Researcher: A lone phenylalanine stands out in this site, among many lysines and arginines. The target is a bacterial HTH arsR-type domain-containing protein: MLCELHADMCKIFSHPVRLRILGALRDGEECVKEIARKLGVGFGTVSPHLLMMKRRGVLLSRKDANRIYYRLAAPRMLEAFDLIRDILSERIRKQAQIVGGTRS

The starting design is a helical minibinder of 93 residues: SEDDEYRLYMLIAFIAEGYDVPKSEAQLKEVLKKFSAKELRKTLRKMNRFLNELLRELEKDPGEKKLKRMIELYRQALNITKEAFEEAKKRDQ

Modelled complex:
Amino acid sequence: MLCELHADMCKIFSHPVRLRILGALRDGEECVKEIARKLGVGFGTVSPHLLMMKRRGVLLSRKDANRIYYRLAAPRMLEAFDLIRDILSERIRKQAQIVGGTRS
Amino acid sequence: SEDDEYRLYMLIAFIAEGYDVPKSEAQLKEVLKKFSAKELRKTLRKMNRFLNELLRELEKDPGEKKLKRMIELYRQALNITKEAFEEAKKRDQ
Repeated sequence: MLCELHADMCKIFSHPVRLRILGALRDGEECVKEIARKLGVGFGTVSPHLLMMKRRGVLLSRKDANRIYYRLAAPRMLEAFDLIRDILSERIRKQAQIVGGTRS
Repeated sequence: SEDDEYRLYMLIAFIAEGYDVPKSEAQLKEVLKKFSAKELRKTLRKMNRFLNELLRELEKDPGEKKLKRMIELYRQALNITKEAFEEAKKRDQ
């Protein structure tokens, strides 16, 4: 059970748009329009990801007039996201130093 | 327009989530009239892609009732969009 739940949670990290959605929701809830603006992508691209993330329990939603607002169901998920991002950023930084140091 | 595209995808999301489904479907029918056949073909491609993703999720847990209902509602929105596409083809001839 825990391994399966862990694997389901990791599927969120399997798509760049979903990772960027997590980042856009860092400071609280946002409506779809503002999420799309922050990501620089169309509503047709972001809306399906938001629906799937809510289905998987990653996001909560609320309806307000003609808008749907999303927020992180468990804000501590950002700790895992930040850790992975920090690890990847360090690898990219080290890789750029190696390439930059050997550039002719 | 960008506002019309926003309304389109918000209404599809409202239906998929079960929010005021009869009202949302009526509003979807009206907003779809603002789109050309070419634009609606693109919308249908995106909707079919997402429907396929939902169906793959259902294969992993075929008895999941909330997912089955979401798929059913999404198919209703898809059918409304298909009908609007056929009307738009007649209009655009």

Modeller: Every structure and outcome here reflects a computed view of the interface, not a laboratory measurement.

Researcher: Binder E53, on helix 3, only grazes target M52. Should E53->V be considered a gain-of-binding change?

Modeller: No, it is predicted to lose a great deal of binding. No reliable complex emerges. Target R18 is nearby, so losing the negative charge may matter.

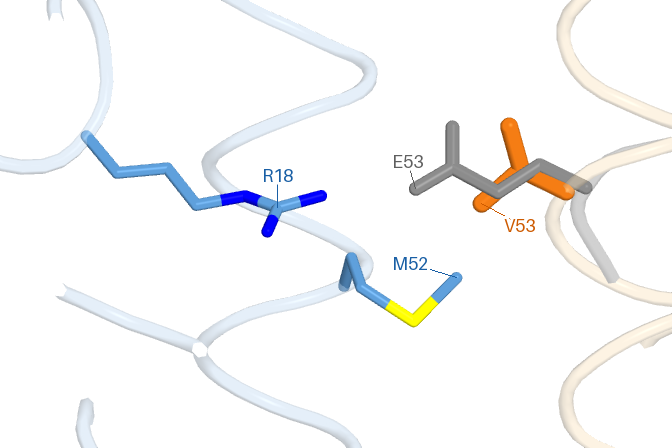
E53->V overlaid on the earlier pose, with the old side chain gray, the new one orange, and target R18 and M52 blue. These views use one predicted model apiece and draw its polar contacts as dashes; a bond that most other predictions lack is treated as absent in the text.

Researcher: On helix 3, F50 rests against target P48, L51 and M52, while E57 touches target M52 and pairs with R55 and R56. Do F50->M and E57->R make a better or worse binder?

Modeller: A far worse one in the prediction, with no dependable placement. Losing the ring and facing arginines with another arginine could both contribute.

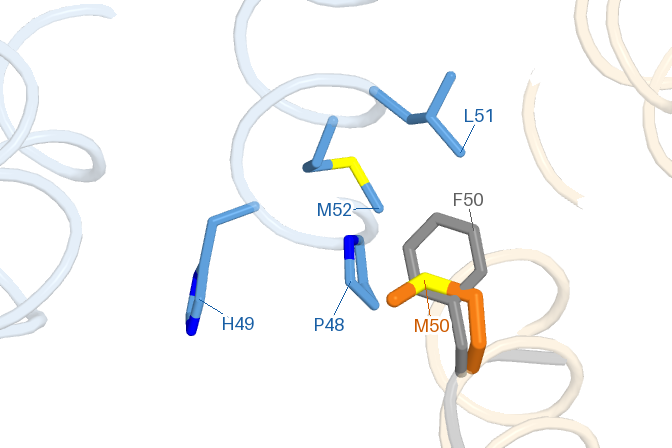
F50->M overlaid on the earlier pose, beside target P48, L51 and M52.

Researcher: F14 on helix 1 contacts target K63, N66, R67 and I68, and the binder's loop residue E64 pairs with target R55. Would F14->V with E64->D bind less well than the working design?

Modeller: No, it is expected to bind about as well. Valine still reaches K63 and I68, and aspartate keeps the salt bridge, which apparently suffices. Neither change is kept.

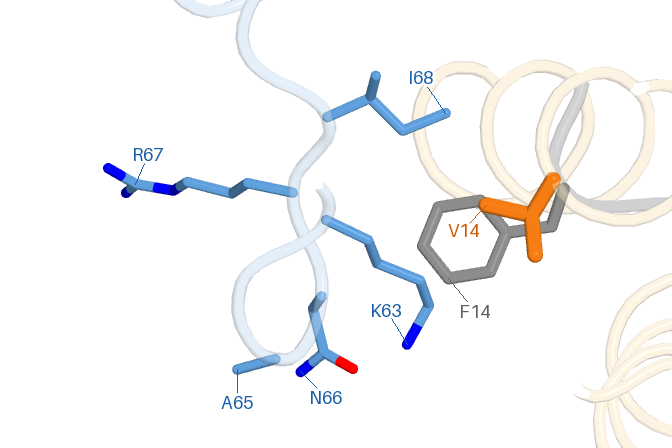
F14->V near target K63, N66, R67 and I68.

Researcher: Binder loop residue Y19 hydrogen-bonds to target K54 and touches K63 and I68. On helix 3, T43 has no stable partner and K60 sits near target K11. How would Y19->K, T43->I and K60->S change the interaction?

Modeller: They are predicted to weaken it. K19 puts positive charge beside K54, I43 and S60 make no lasting contact, and binder D20 loses its salt bridge to target K63. New contacts from helix 1 apparently fail to compensate, but no single change can be blamed.

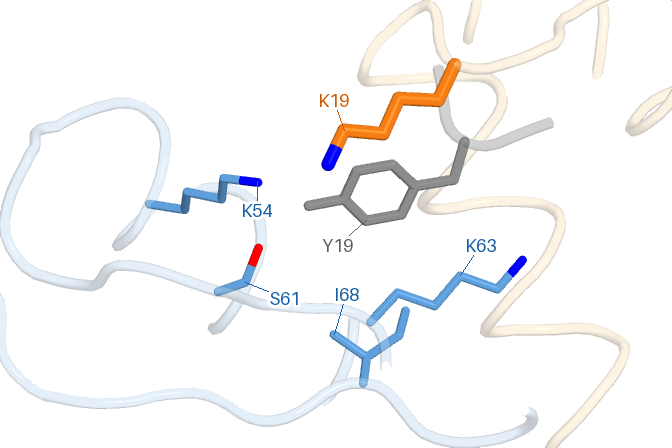
Y19->K near target K54, K63 and I68.

Researcher: Y9 on helix 1 lies against target F43 and G44. Is complex formation favoured or disfavoured by Y9->T?

Modeller: Strongly disfavoured in the model, which finds no convincing arrangement. Threonine is probably too short to cover the phenylalanine and the backbone that glycine leaves open.

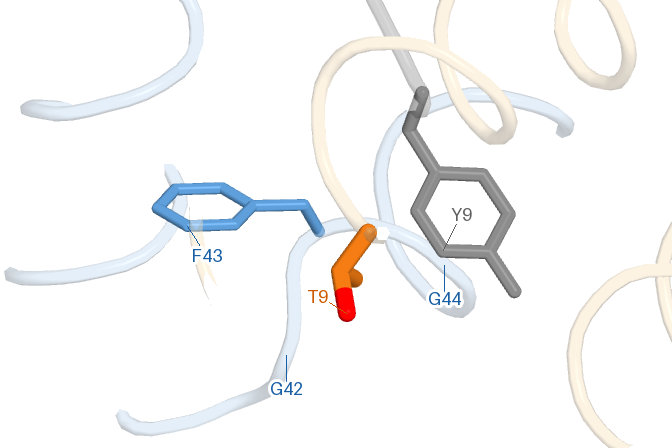
Y9->T overlaid on the earlier pose, beside target F43 and G44.

Researcher: A13 on helix 1 touches target L51, and binder E57 meets target M52, R55 and R56. Is A13->F with E57->D a gain-of-binding variant?

Modeller: No, predicted binding falls. F13 adds target I68 and D57 keeps both salt bridges, but D57 leaves M52 and binder D20 parts from target K63. The bulkier ring or the shorter acid may disturb the fit.

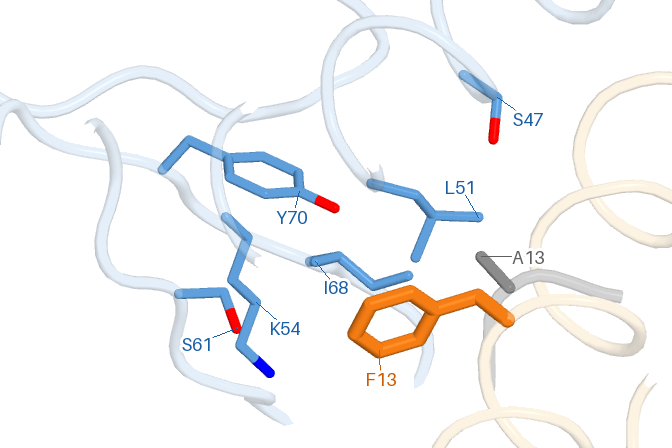
A13->F near target L51, K54 and I68.

Researcher: Returning to binder Y9, against target F43 and G44, does Y9->I make the binder better or worse?

Modeller: Worse, by the prediction. Isoleucine still touches both residues, so together with the threonine result this suggests that a broad aromatic face suits the patch.

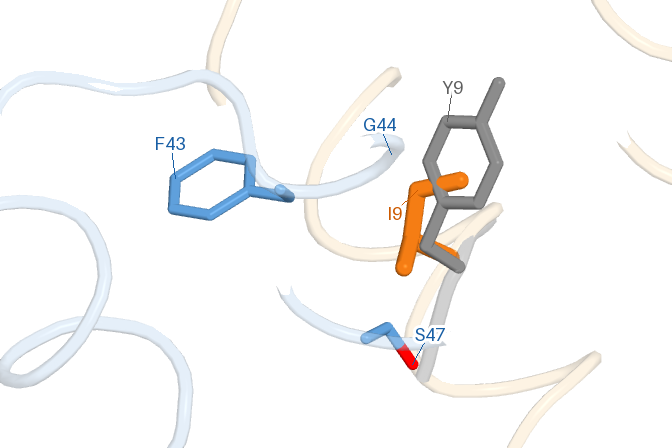
Y9->I beside target F43, G44 and S47.

Researcher: On helix 1, D3 pairs with target K33 and A16 brushes target L51. Binder E57 bridges to target R55 and R56. Would D3->Y, A16->Y and E57->W bind less well?

Modeller: Yes, far less well as modelled, with no trustworthy pose. Lost charge pairs and crowding by large rings are both plausible causes.

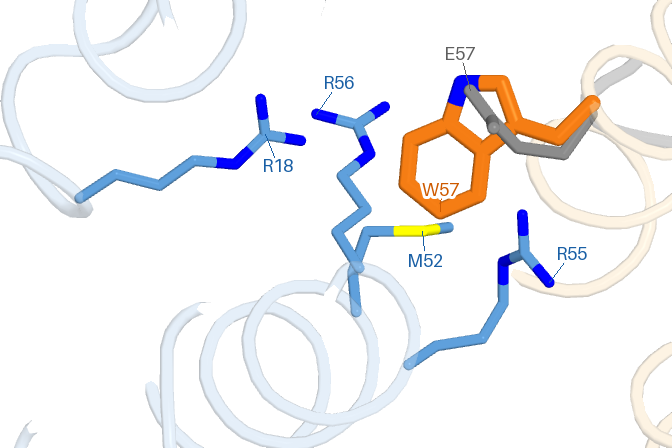
E57->W overlaid on the earlier pose, near target M52, R55 and R56.

Researcher: M10 on helix 1 contacts target V32 and I68. Binder F50 covers target P48, L51 and M52, with binder E53 at the edge. What would M10->I, F50->V and E53->Y do to the interaction?

Modeller: They are expected to weaken it greatly, and the binder cannot be placed reliably. Valine may leave the hydrophobic patch uncovered, though the changes cannot be separated.

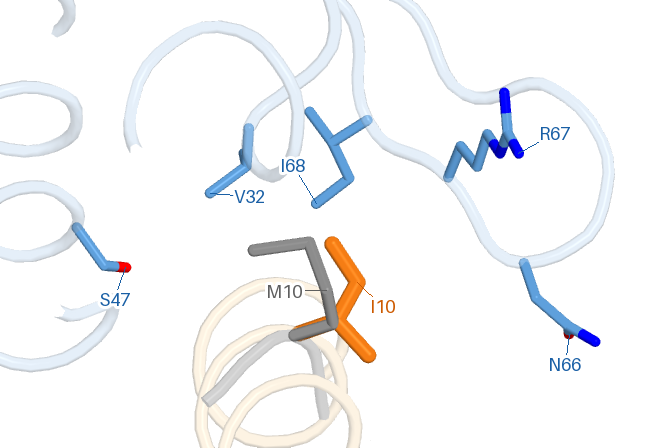
M10->I near target V32, R67 and I68.

Researcher: Binder Y9 meets target F43 and G44, and K46 on helix 3 also touches G44. Do Y9->W and K46->H favour or disfavour the complex?

Modeller: They favour it in the prediction, and this becomes the working design. W9 extends to target S47, H46 stays on G44, and binder E5 gains contact with F43. The larger ring plausibly covers more surface, although histidine may share the credit.

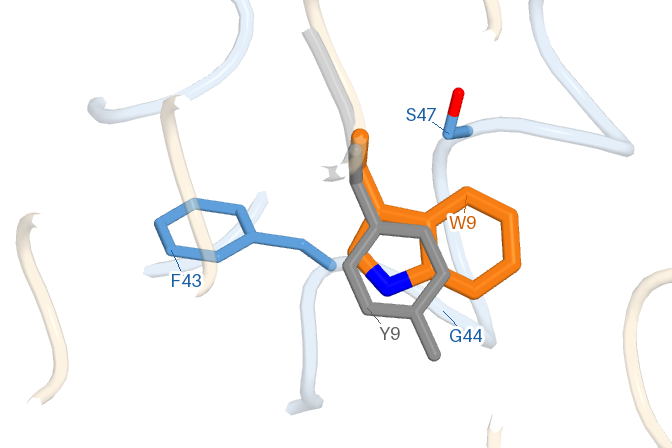
Y9->W beside target F43, G44 and S47.

Researcher: On helix 1, E5 touches target F43, while E17 lies against target L51 and pairs with K54. Binder E53 now contacts target M52 and pairs with R18. Do E5->D, E17->A and E53->N gain binding?

Modeller: No, computed binding drops sharply, leaving no credible complex. Removing acids that face a basic surface is a likely cause.

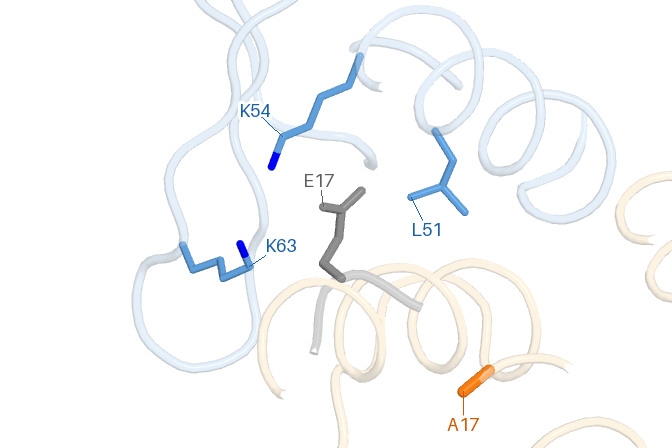
E17->A overlaid on the earlier pose, near target L51, K54 and K63.

Researcher: Binder F14 currently touches target K63, N66 and I68. Is the binder better or worse with F14->V alone?

Modeller: Neither; predicted binding stays comparable, and F14 remains. Valine retains K63 and I68, suggesting the ring is dispensable.

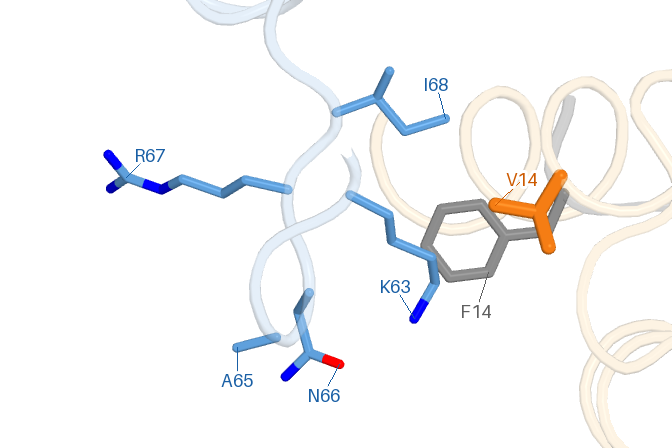
F14->V beside target K63, N66 and I68.

Researcher: L54 on helix 3 skims target M52, and binder E64 pairs with target R55. Would L54->A with E64->Q bind less well?

Modeller: Yes, less well in the model. A54 still skims M52, but neutral Q64 loses R55. Binder W9 and E53 also lose target S47 and R18, respectively. The missing charge or looser support for helix 3 could be responsible.

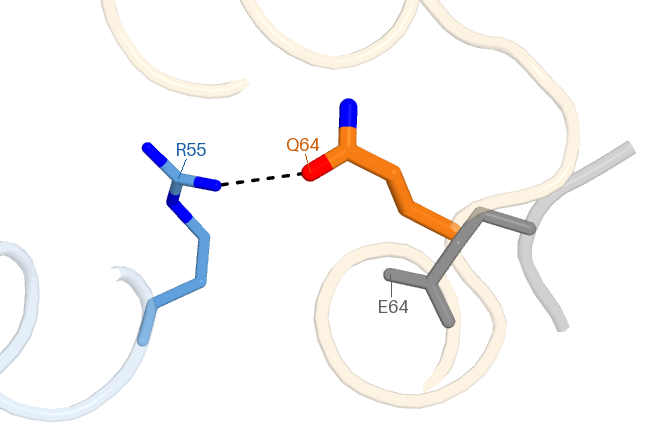
E64->Q near target R55.

Researcher: Binder E17 rests on target L51 and forms a salt bridge with K54. How would E17->L change the interaction?

Modeller: It is predicted to weaken it severely, with no well-defined pose. Leucine offers hydrophobic surface but cannot pair with lysine, so the carboxylate appears important.

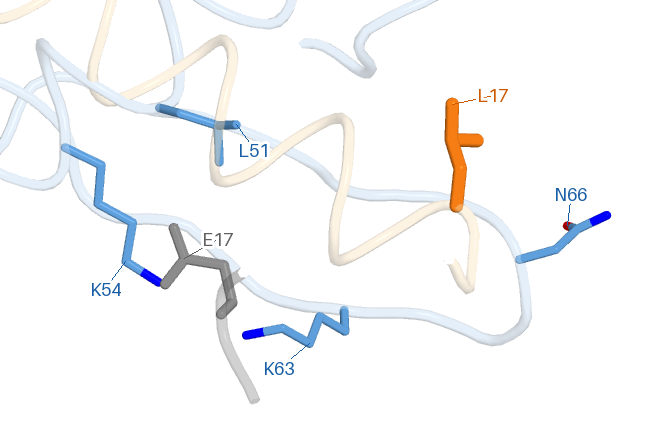
E17->L overlaid on the earlier pose, near target L51 and K54.

Researcher: Y6 on helix 1 contacts target K33 and F43, binder Y19 now touches only target K63, and R75 on helix 4 has no regular partner. Is complex formation favoured by Y6->E, Y19->K and R75->S?

Modeller: Favoured, according to the prediction, and all three enter the working design. E6 keeps both contacts and adds a salt bridge to target R67, which binder M10 now touches too. That pairing is the likeliest benefit, though it is not isolated: S75 stays clear of the target, and K19 faces the like charge of target K54.

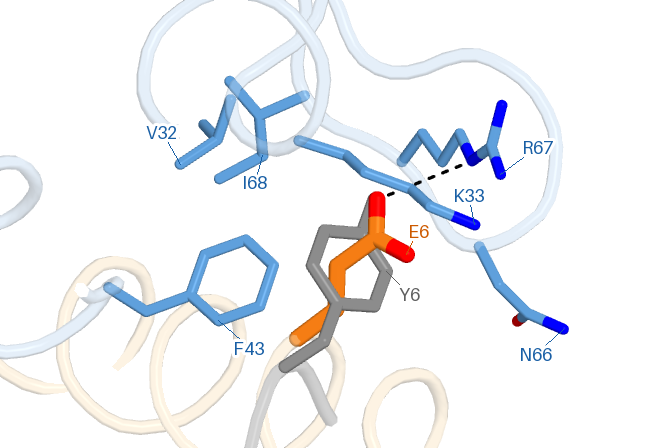
Y6->E near target K33, F43 and R67.

Researcher: Binder K19 sits near target K54, binder L54 grazes target M52, and binder E64 pairs with target R55. Should K19->M, L54->D and E64->F count as a gain?

Modeller: No, they bring a large predicted loss of binding. M19 has no settled contact, D54 brushes target H49, and F64 meets target D8 and R56. Salt bridges from binder positions 53, 57 and 64 to target R18 and R55 disappear, probably outweighing the new contacts.

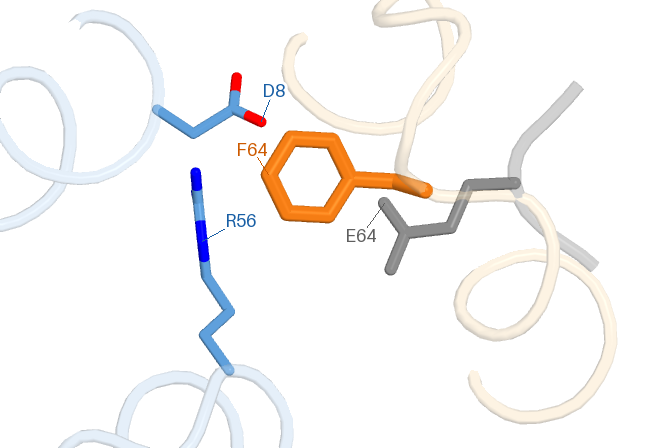
E64->F near target D8 and R56, with the old binder overlaid on the new pose.

Researcher: Binder F50 sits on target P48, L51 and M52. Does F50->Y give a better or worse binder?

Modeller: A worse one, as computed. Tyrosine keeps those contacts and hydrogen-bonds to the M52 backbone, but binder E53 loses target R18 and binder M70 loses target L51. Accommodating the hydroxyl may shift its neighbours.

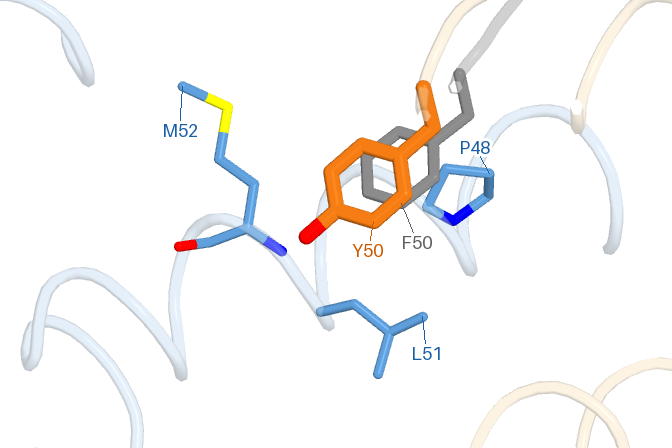
F50->Y beside target P48, L51 and M52.

Researcher: Binder E2 touches target F43, binder F14 meets target K63 and I68, and binder E57 engages target M52, R55 and R56. Would E2->N, F14->L and E57->K bind less well?

Modeller: Yes, weaker binding is expected. N2 only brushes the target, while L14 keeps both contacts. K57 retains M52 but trades its salt bridges for a like charge near R56, making charge reversal the main suspect.

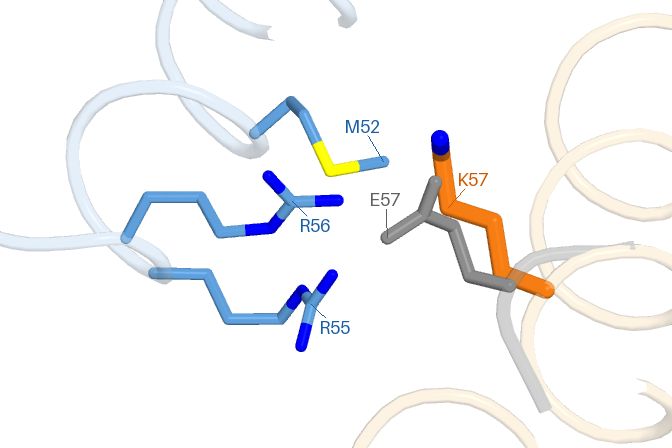
E57->K near target M52, R55 and R56.

Researcher: With binder F14 against target K63 and I68, how would F14->L alone change the interaction?

Modeller: It is predicted to strengthen it, and the change is kept. Leucine touches the same residues, so the contacts don't explain its edge over phenylalanine or valine. The result does point to E2->N, E57->K or both as the previous variant's problem.

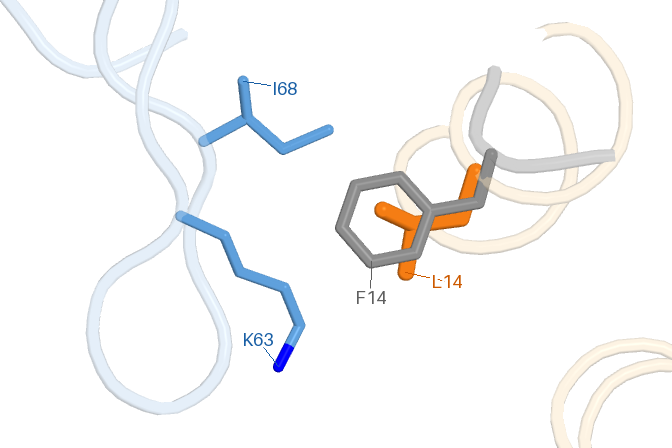
F14->L beside target K63 and I68.

Researcher: Which design is best overall?

Modeller: The one carrying Y6->E, Y9->W, F14->L, Y19->K, K46->H and R75->S. It is predicted to bind far better than the start, with a confidently modelled interface: SEDDEERLWMLIALIAEGKDVPKSEAQLKEVLKKFSAKELRKTLRHMNRFLNELLRELEKDPGEKKLKRMIELYSQALNITKEAFEEAKKRDQ

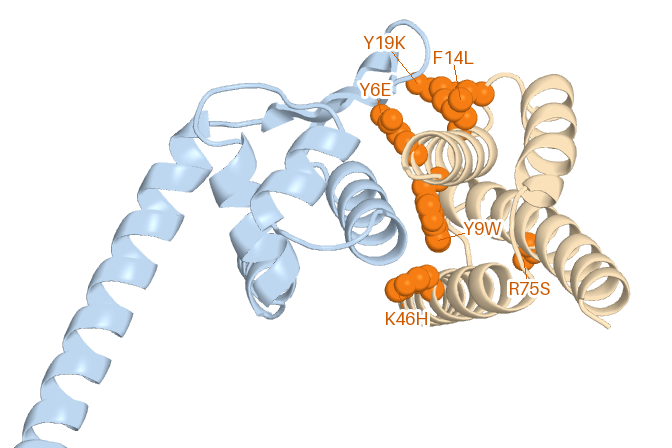
The final complex, with the target pale blue, the binder pale orange, and side chains that differ from the start as orange spheres.

Researcher: What does this target want from a binder?

Modeller: The predictions favour hydrophobic contacts bordered by acids. Binder position 9 suits a large aromatic over target F43 and G44, and position 50 suits phenylalanine on target P48, L51 and M52. At position 14, leucine fares best of those tried against target K63 and I68.

Around them, binder glutamates 6, 17, 53, 57 and 64 pair with target R67, K54, R18, R55 and R56. Single changes support E17 and E53 most directly; evidence for the others comes from combined changes, and aspartate seems tolerated at 64. The predictions argue against shrinking position 9, adding a hydroxyl at 50, or neutralising or reversing the acids that face this basic surface.